Scientist: The target is a phosphotyrosine protein phosphatase I domain-containing protein from Gemmatimonadota: MTGRPFRVLFLCTGNSARSQMAEALLNWKGKGRFEVESAGSRPADRVNPLAIEMLRQYDIPWRGRAPRGVDGLERQPWDFVITVCDRAKESCPIFPGQPMLAHWGMPDPAEVDGDEPTKRAAFRDAFLLISRRIDLLLALPLEKLERLALDARLQAIGEGRQRA

The starting nanobody, numbered sequentially along the chain, is: QVQLVESGGGLVQAGGSLRLSCAASGFTFRILDVWWYRQAPGKEREWVAAIQLDDGSTWYADSVKGRFTISRDNAKNTVYLQMNSLKPEDTAVYYCNVVGYSRGGSFKSYWGQGTQVTVSA

The predicted pose of the binder on its target:
Amino acid sequence: MTGRPFRVLFLCTGNSARSQMAEALLNWKGKGRFEVESAGSRPADRVNPLAIEMLRQYDIPWRGRAPRGVDGLERQPWDFVITVCDRAKESCPIFPGQPMLAHWGMPDPAEVDGDEPTKRAAFRDAFLLISRRIDLLLALPLEKLERLALDARLQAIGEGRQRA
Amino acid sequence: QVQLVESGGGLVQAGGSLRLSCAASGFTFRILDVWWYRQAPGKEREWVAAIQLDDGSTWYADSVKGRFTISRDNAKNTVYLQMNSLKPEDTAVYYCNVVGYSRGGSFKSYWGQGTQVTVSA
């Protein structure tokens, strides 16, 4: 450790599902190494109950934070800014300090057509994908990699759905 | 080696019953849930039933609710899918999917190889 945690911001549109699960997962798995927040470009009224249920089912603590906008966060120093929603549907503000930007896009589990059990299955898939991507991030030697190499590794994480 | 073995498939007439098993062995970490999926010829894989092992909660797809029951035998490290009142549309390869949590903080997902269920009219 370099003595301070890496600061990571997860962004999506609503900050109600994918980014909430990503925030909770990296905060828990990266405890002591990372400080993680999330926000949305058009925050929803509440966190999706299925996102909360996935975190509970897999024993991931959730801080209970409501969806929020990017206002104020875009002026803070971030080491990583990671979008988890379709790039065509989100605007990403320009951040000072040139954080490492990556896109870890994935389907919106809340928009899957079907009954609640079908949506629950979609949320499980999203949770597991986010968890796998976070495991790959945590395996990187973040303090040793040059910026170009780190950028390539981060982009590659977002291009994979599941390893073997 | 980690192994998941599905069994109990076969040919049955409409209205009949089958009991599928998903037996897990070689796991060095805690198993958190077991989900059953199925895939019919020419269709995408679909979720059927799930059990969360910590509190015993279960969920079912609407297409099987009231006909299928998922249960577990902790002593045998096995999860069962009891399928009653079977219909021809239940014909598919049935797969179990297991997620566990390793001491290193990783969630690991494993799939069985599948067991064929064929329901004749």

Colleague: All structures and outcomes here come from comparing computed models, not from measurement.

Scientist: What does p.Asp55Gln do in the binder's CDR2?

Colleague: Predicted affinity falls sharply. Asp55 forms a salt bridge with target Arg56, and with neutral glutamine no reliable binding arrangement emerges, so the charge probably matters. The starting design remains the template, the best so far, on which edits are made.

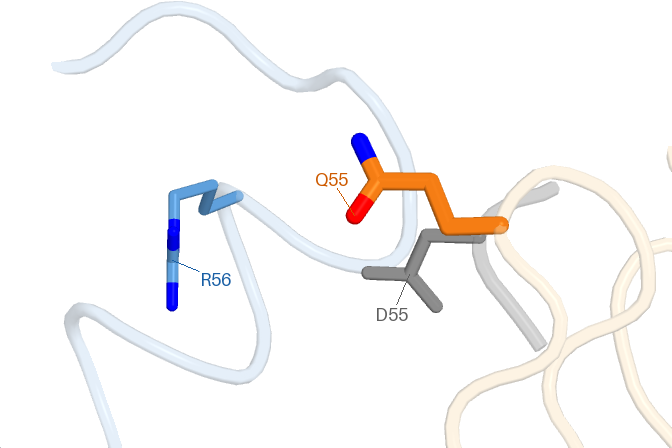
The p.Asp55Gln edit, with the old side chain gray, the new one orange and target Arg56 blue. Dashes in these pictures mark polar contacts in a single prediction; the text follows the consensus of the predictions, so the two can differ.

Scientist: And p.Val99Asp, in CDR3?

Colleague: It is strongly disfavored by the calculation. Valine rests against target Tyr58 and Leu128, whereas the variant cannot be placed with confidence. Burying a charge on that hydrophobic patch is likely costly.

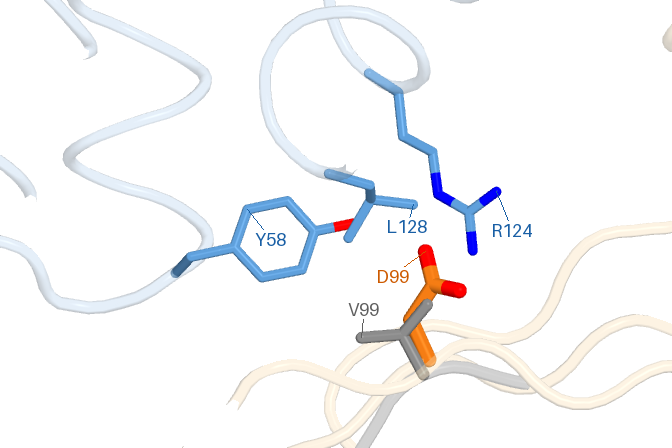
The p.Val99Asp variant laid onto the earlier pose, near target Tyr58, Arg124 and Leu128.

Scientist: What about p.Phe107Tyr in the same loop?

Colleague: It underperforms badly in silico. Phenylalanine nestles among target Lys29, Tyr58, Ile60 and Phe127; with tyrosine, the complex becomes uncertain. This largely nonpolar pocket may have no room or partner for a hydroxyl.

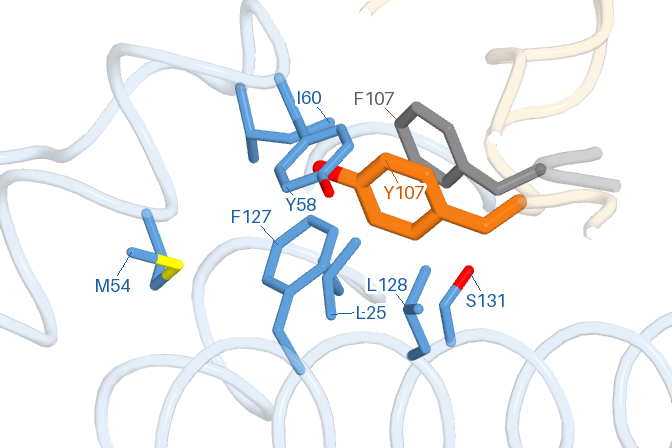
The p.Phe107Tyr variant overlaid on the earlier pose, among target residues including Tyr58, Ile60 and Phe127.

Scientist: How does p.Asp54Gly fare in CDR2?

Colleague: Predicted affinity rises, and this becomes the template. Asp54 only grazes target Gln57, glycine makes no lasting contact, and binder Ser106 loses its hydrogen bond to target Asp135. The contacts do not explain the gain.

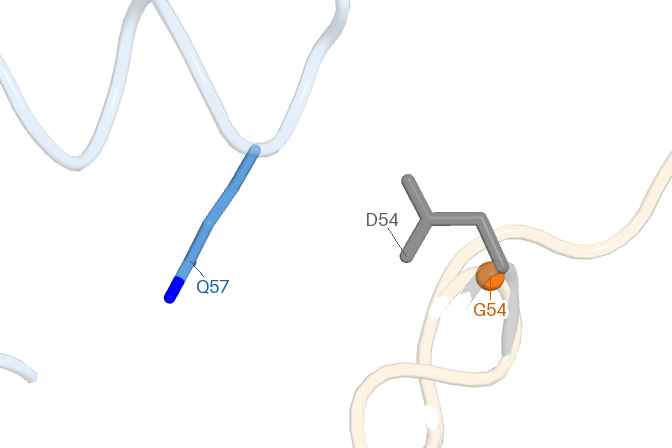
The p.Asp54Gly edit beside target Gln57.

Scientist: What happens with p.Ser106His in CDR3?

Colleague: It is predicted to diminish binding, so serine stays. Serine now just brushes target Lys29 and Asp135, while histidine lies against Asp135 and hydrogen-bonds to it. The added contact leaves the decline unexplained.

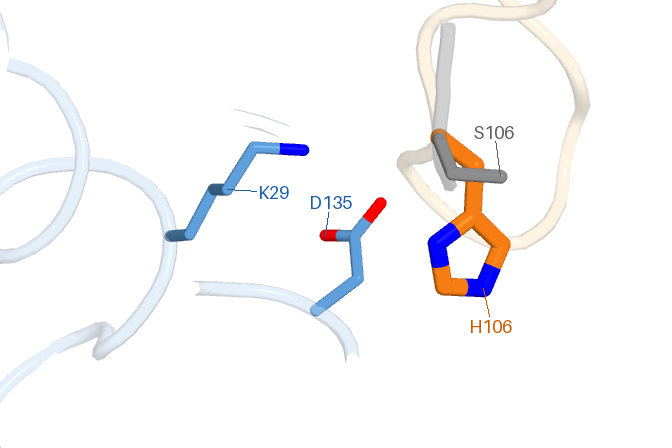
The p.Ser106His edit with target Lys29 and Asp135.

Scientist: And p.Trp35Glu, in CDR1?

Colleague: Predicted affinity is essentially unchanged, and the template keeps tryptophan. Its ring covers target Arg120, Ala121 and Arg124; glutamate forms salt bridges with both arginines and still leans on Arg124. Elsewhere, binder Trp47 reaches target Thr118 and binder Ser106 regains its hydrogen bond, but binder Arg30 loses its salt bridge to target Asp59. Charge pairing may roughly compensate for the missing ring.

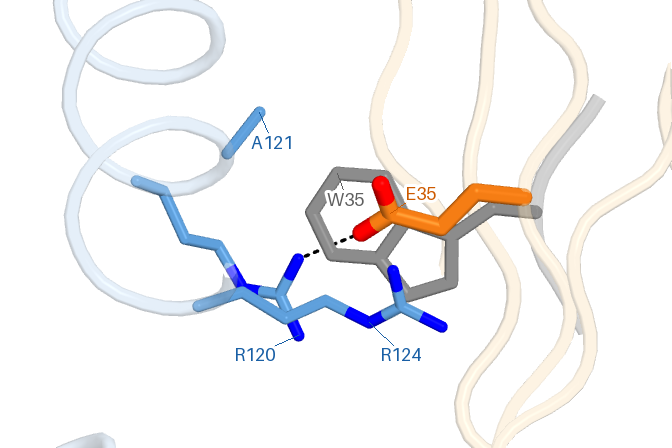
The p.Trp35Glu edit facing target Arg120, Ala121 and Arg124.

Scientist: What does p.Val99Asp do now that the template carries Gly54?

Colleague: Predicted affinity is again far lower. Valine's packing against target Tyr58 and Leu128 gives way to an unreliable model, suggesting that the CDR2 edit does nothing to make this patch accept a charge.

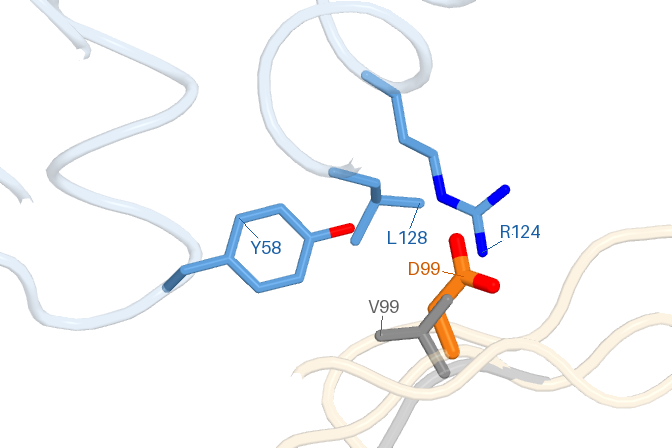
The p.Val99Asp variant superimposed on the template's pose, with target Tyr58, Arg124 and Leu128.

Scientist: How about p.Ser109Asp, further along CDR3?

Colleague: It is predicted to boost binding greatly and is carried forward. Serine has no stable partner, but aspartate touches target Leu128 and forms a salt bridge with Arg132. In the binder, Tyr37 also gains hydrogen bonds to target Arg124 and Asp125, and Trp59 meets target Pro117. Hydrogen bonds from binder Gln52 to target Gln57 and binder Gly105 to target Lys29 disappear. The new charge pair plausibly anchors a slightly different fit.

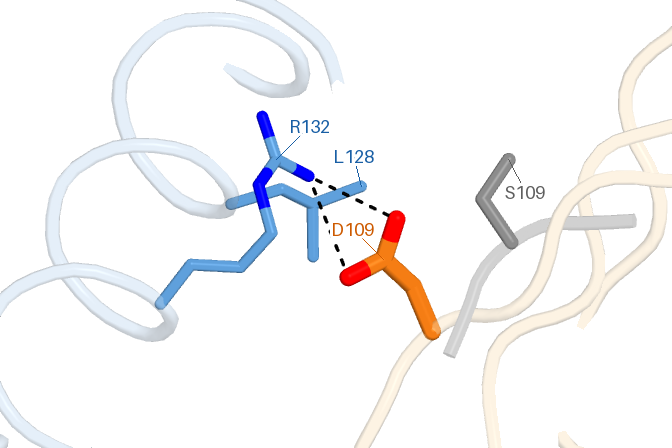
The p.Ser109Asp edit next to target Leu128 and Arg132.

Scientist: What comes of p.Val99Pro in CDR3?

Colleague: Predicted affinity falls steeply, so valine stays. The variant finds no convincing fit to replace valine's contact with target Tyr58 and Leu128. Proline is nonpolar, but it restricts the backbone and lacks an amide hydrogen, which may distort the loop's base.

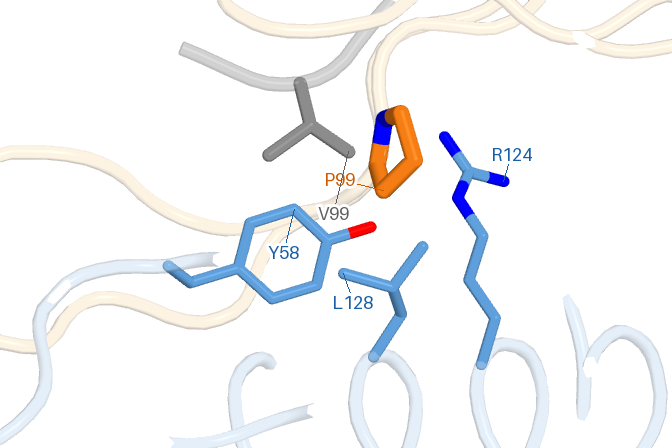
The p.Val99Pro variant laid onto the earlier pose, beside target Tyr58, Arg124 and Leu128.

Scientist: And p.Ile31Met, in CDR1?

Colleague: The calculation heavily disfavors it. Neither side chain consistently touches the target, yet binder Lys65 loses a salt bridge to target Asp115, and binder Tyr101 and Phe107 lose hydrogen bonds to target Tyr58 and Lys29, respectively. Branched isoleucine may support the loops indirectly, and it is retained.

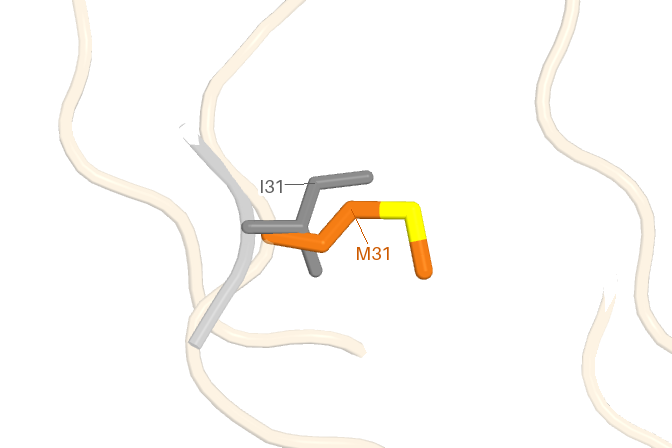
The p.Ile31Met edit, with no target residue near enough to draw.

Scientist: What does the trial of p.Trp35Gln in CDR1 show?

Colleague: Much lower predicted affinity. Tryptophan's contacts with target Arg120, Ala121 and Arg124 give way to a doubtful complex. Glutamine resembles the glutamate tolerated on the earlier template, but has no charge, so perhaps nothing offsets losing the ring.

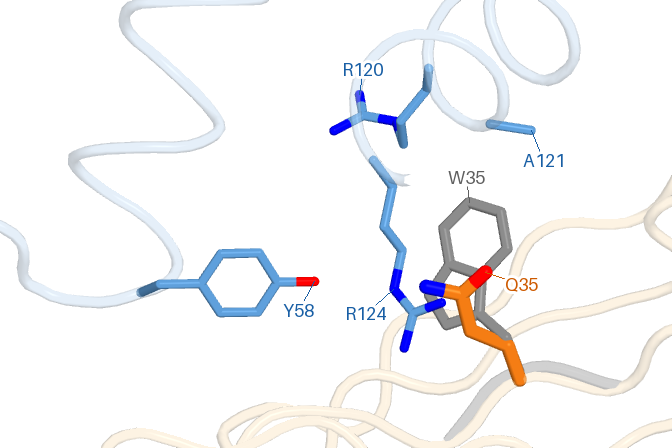
The p.Trp35Gln variant overlaid on the earlier pose, with target Tyr58, Arg120, Ala121 and Arg124.

Scientist: And p.Asp33Ala, nearby?

Colleague: It underperforms severely in silico. Asp33 hydrogen-bonds to target Gln57 and Tyr58, sits against that tyrosine and forms a salt bridge with target Arg124. Alanine can supply none of those polar links, which probably explains why it yields no dependable pose.

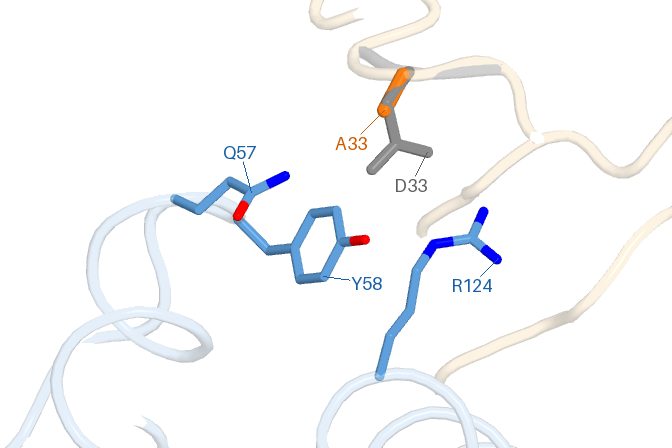
The p.Asp33Ala variant set onto the earlier pose, by target Gln57, Tyr58 and Arg124.

Scientist: What is the effect of p.Asp109Ala in CDR3?

Colleague: Predicted affinity falls a long way. Alanine gives up target Leu128 and Arg132 and merely skims Ala164. Binder Tyr37 and Trp59 lose their recent gains, while the Gln52 and Gly105 hydrogen bonds return. This reversal supports the idea that aspartate sets the fit.

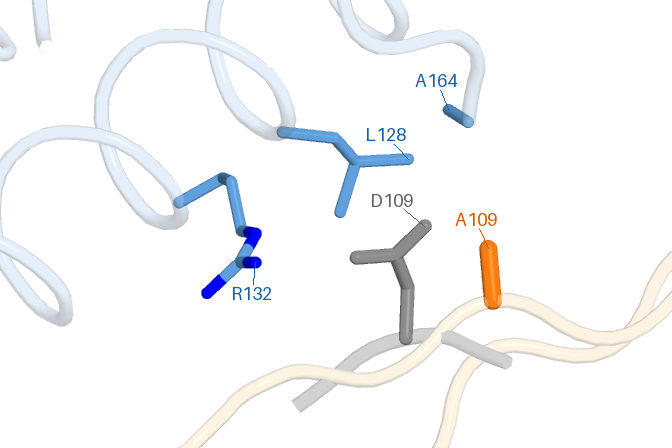
The p.Asp109Ala edit with target Leu128, Arg132 and Ala164.

Scientist: How does p.Phe107Leu compare, also in CDR3?

Colleague: It outperforms the template in silico and replaces it. Phenylalanine here contacts target Trp28, Lys29, Tyr58, Phe127, Leu128 and Ser131. Leucine keeps the packing with Tyr58 and Phe127 and the backbone hydrogen bond to Lys29, while binder Lys65 loses its salt bridge. Fewer contacts do not explain a gain, though a smaller hydrophobic group may sit more comfortably.

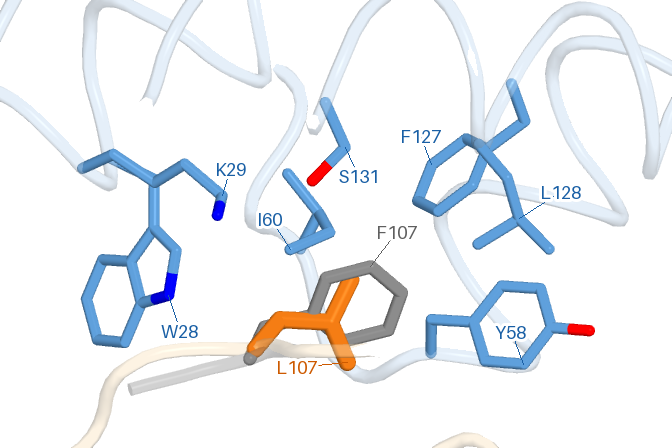
The p.Phe107Leu edit among target residues including Lys29, Tyr58 and Phe127.

Scientist: And p.Leu107Ala at that position?

Colleague: It is predicted to diminish binding drastically, so leucine stays. Leucine reaches target Tyr58 and Phe127, whereas the alanine variant has no trustworthy placement. A methyl group is presumably too small to fill the pocket.

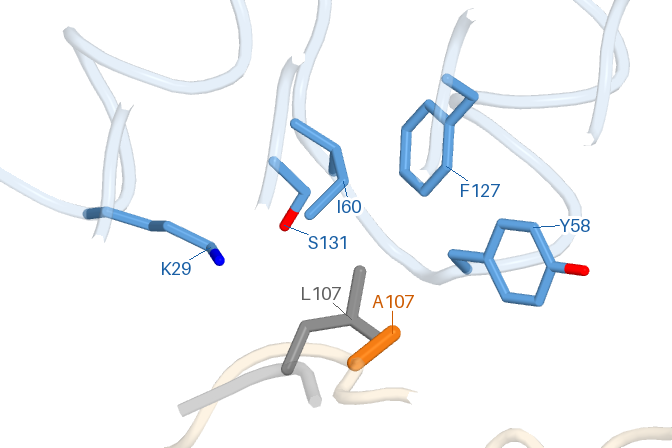
The p.Leu107Ala variant laid onto the earlier pose, near target Lys29, Tyr58 and Phe127.

Scientist: What about p.Asp109Phe in CDR3?

Colleague: Predicted affinity is lower, and aspartate stays. The ring lies against target Leu128, Ser131 and Arg132 but cannot form the salt bridge. Binder Val99 loses target Leu128, binder Leu107 loses target Tyr58, and binder Lys108 loses its salt bridge to target Asp135. New contacts between binder Tyr101 and target Trp28, plus the restored Lys65 bridge, apparently fail to compensate.

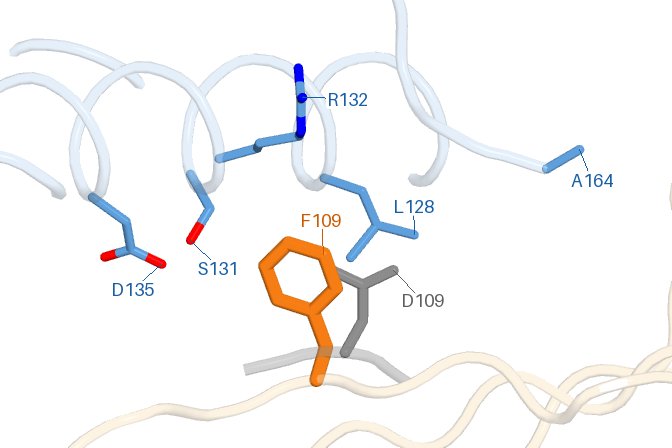
The p.Asp109Phe edit by target Leu128, Ser131, Arg132 and Asp135.

Scientist: And p.Trp35Met, in CDR1?

Colleague: It is disfavored by the calculation. Methionine keeps target Ala121 and Arg124 but misses Arg120. Binder Gln52 and Tyr101 also lose contact with target Gln57 and Asp59, respectively, although binder Tyr37 and Lys65 gain interactions. A narrow chain seems only a partial substitute for the broad ring.

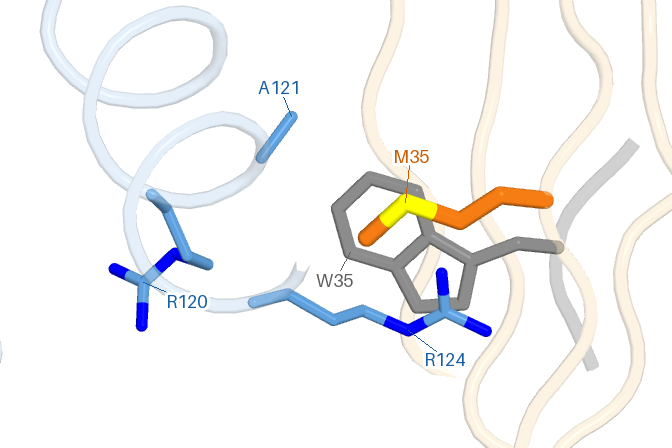
The p.Trp35Met edit opposite target Arg120, Ala121 and Arg124.

Scientist: Which design comes out best overall?

Colleague: The one combining p.Asp54Gly, p.Phe107Leu and p.Ser109Asp, with predicted affinity far higher than at the start: QVQLVESGGGLVQAGGSLRLSCAASGFTFRILDVWWYRQAPGKEREWVAAIQLGDGSTWYADSVKGRFTISRDNAKNTVYLQMNSLKPEDTAVYYCNVVGYSRGGSLKDYWGQGTQVTVSA

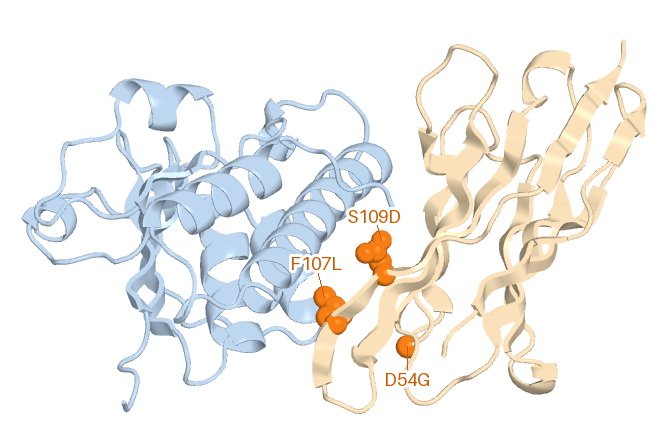
The final complex, with the target pale blue, the binder pale orange and the changed side chains as orange spheres.

Scientist: So what does this target want from a binder?

Colleague: The predictions favor acidic side chains facing its arginines: binder Asp33 at target Arg124, Asp109 at target Arg132 and, judging from the starting design, Asp55 near target Arg56. They favor broad Trp35 across target Arg120, Ala121 and Arg124, matched only by glutamate among the replacements tried.

Around target Tyr58, Phe127 and Leu128, they favor medium-sized hydrophobic residues, binder Val99 and Leu107. Away from direct contact, they prefer binder Ile31 and Gly54.

They disfavor neutralizing those aspartates, aspartate or proline at 99, tyrosine or alanine at 107, glutamine or methionine at 35, methionine at 31 and histidine at 106. Matching charge and size appears to count for more than adding contacts.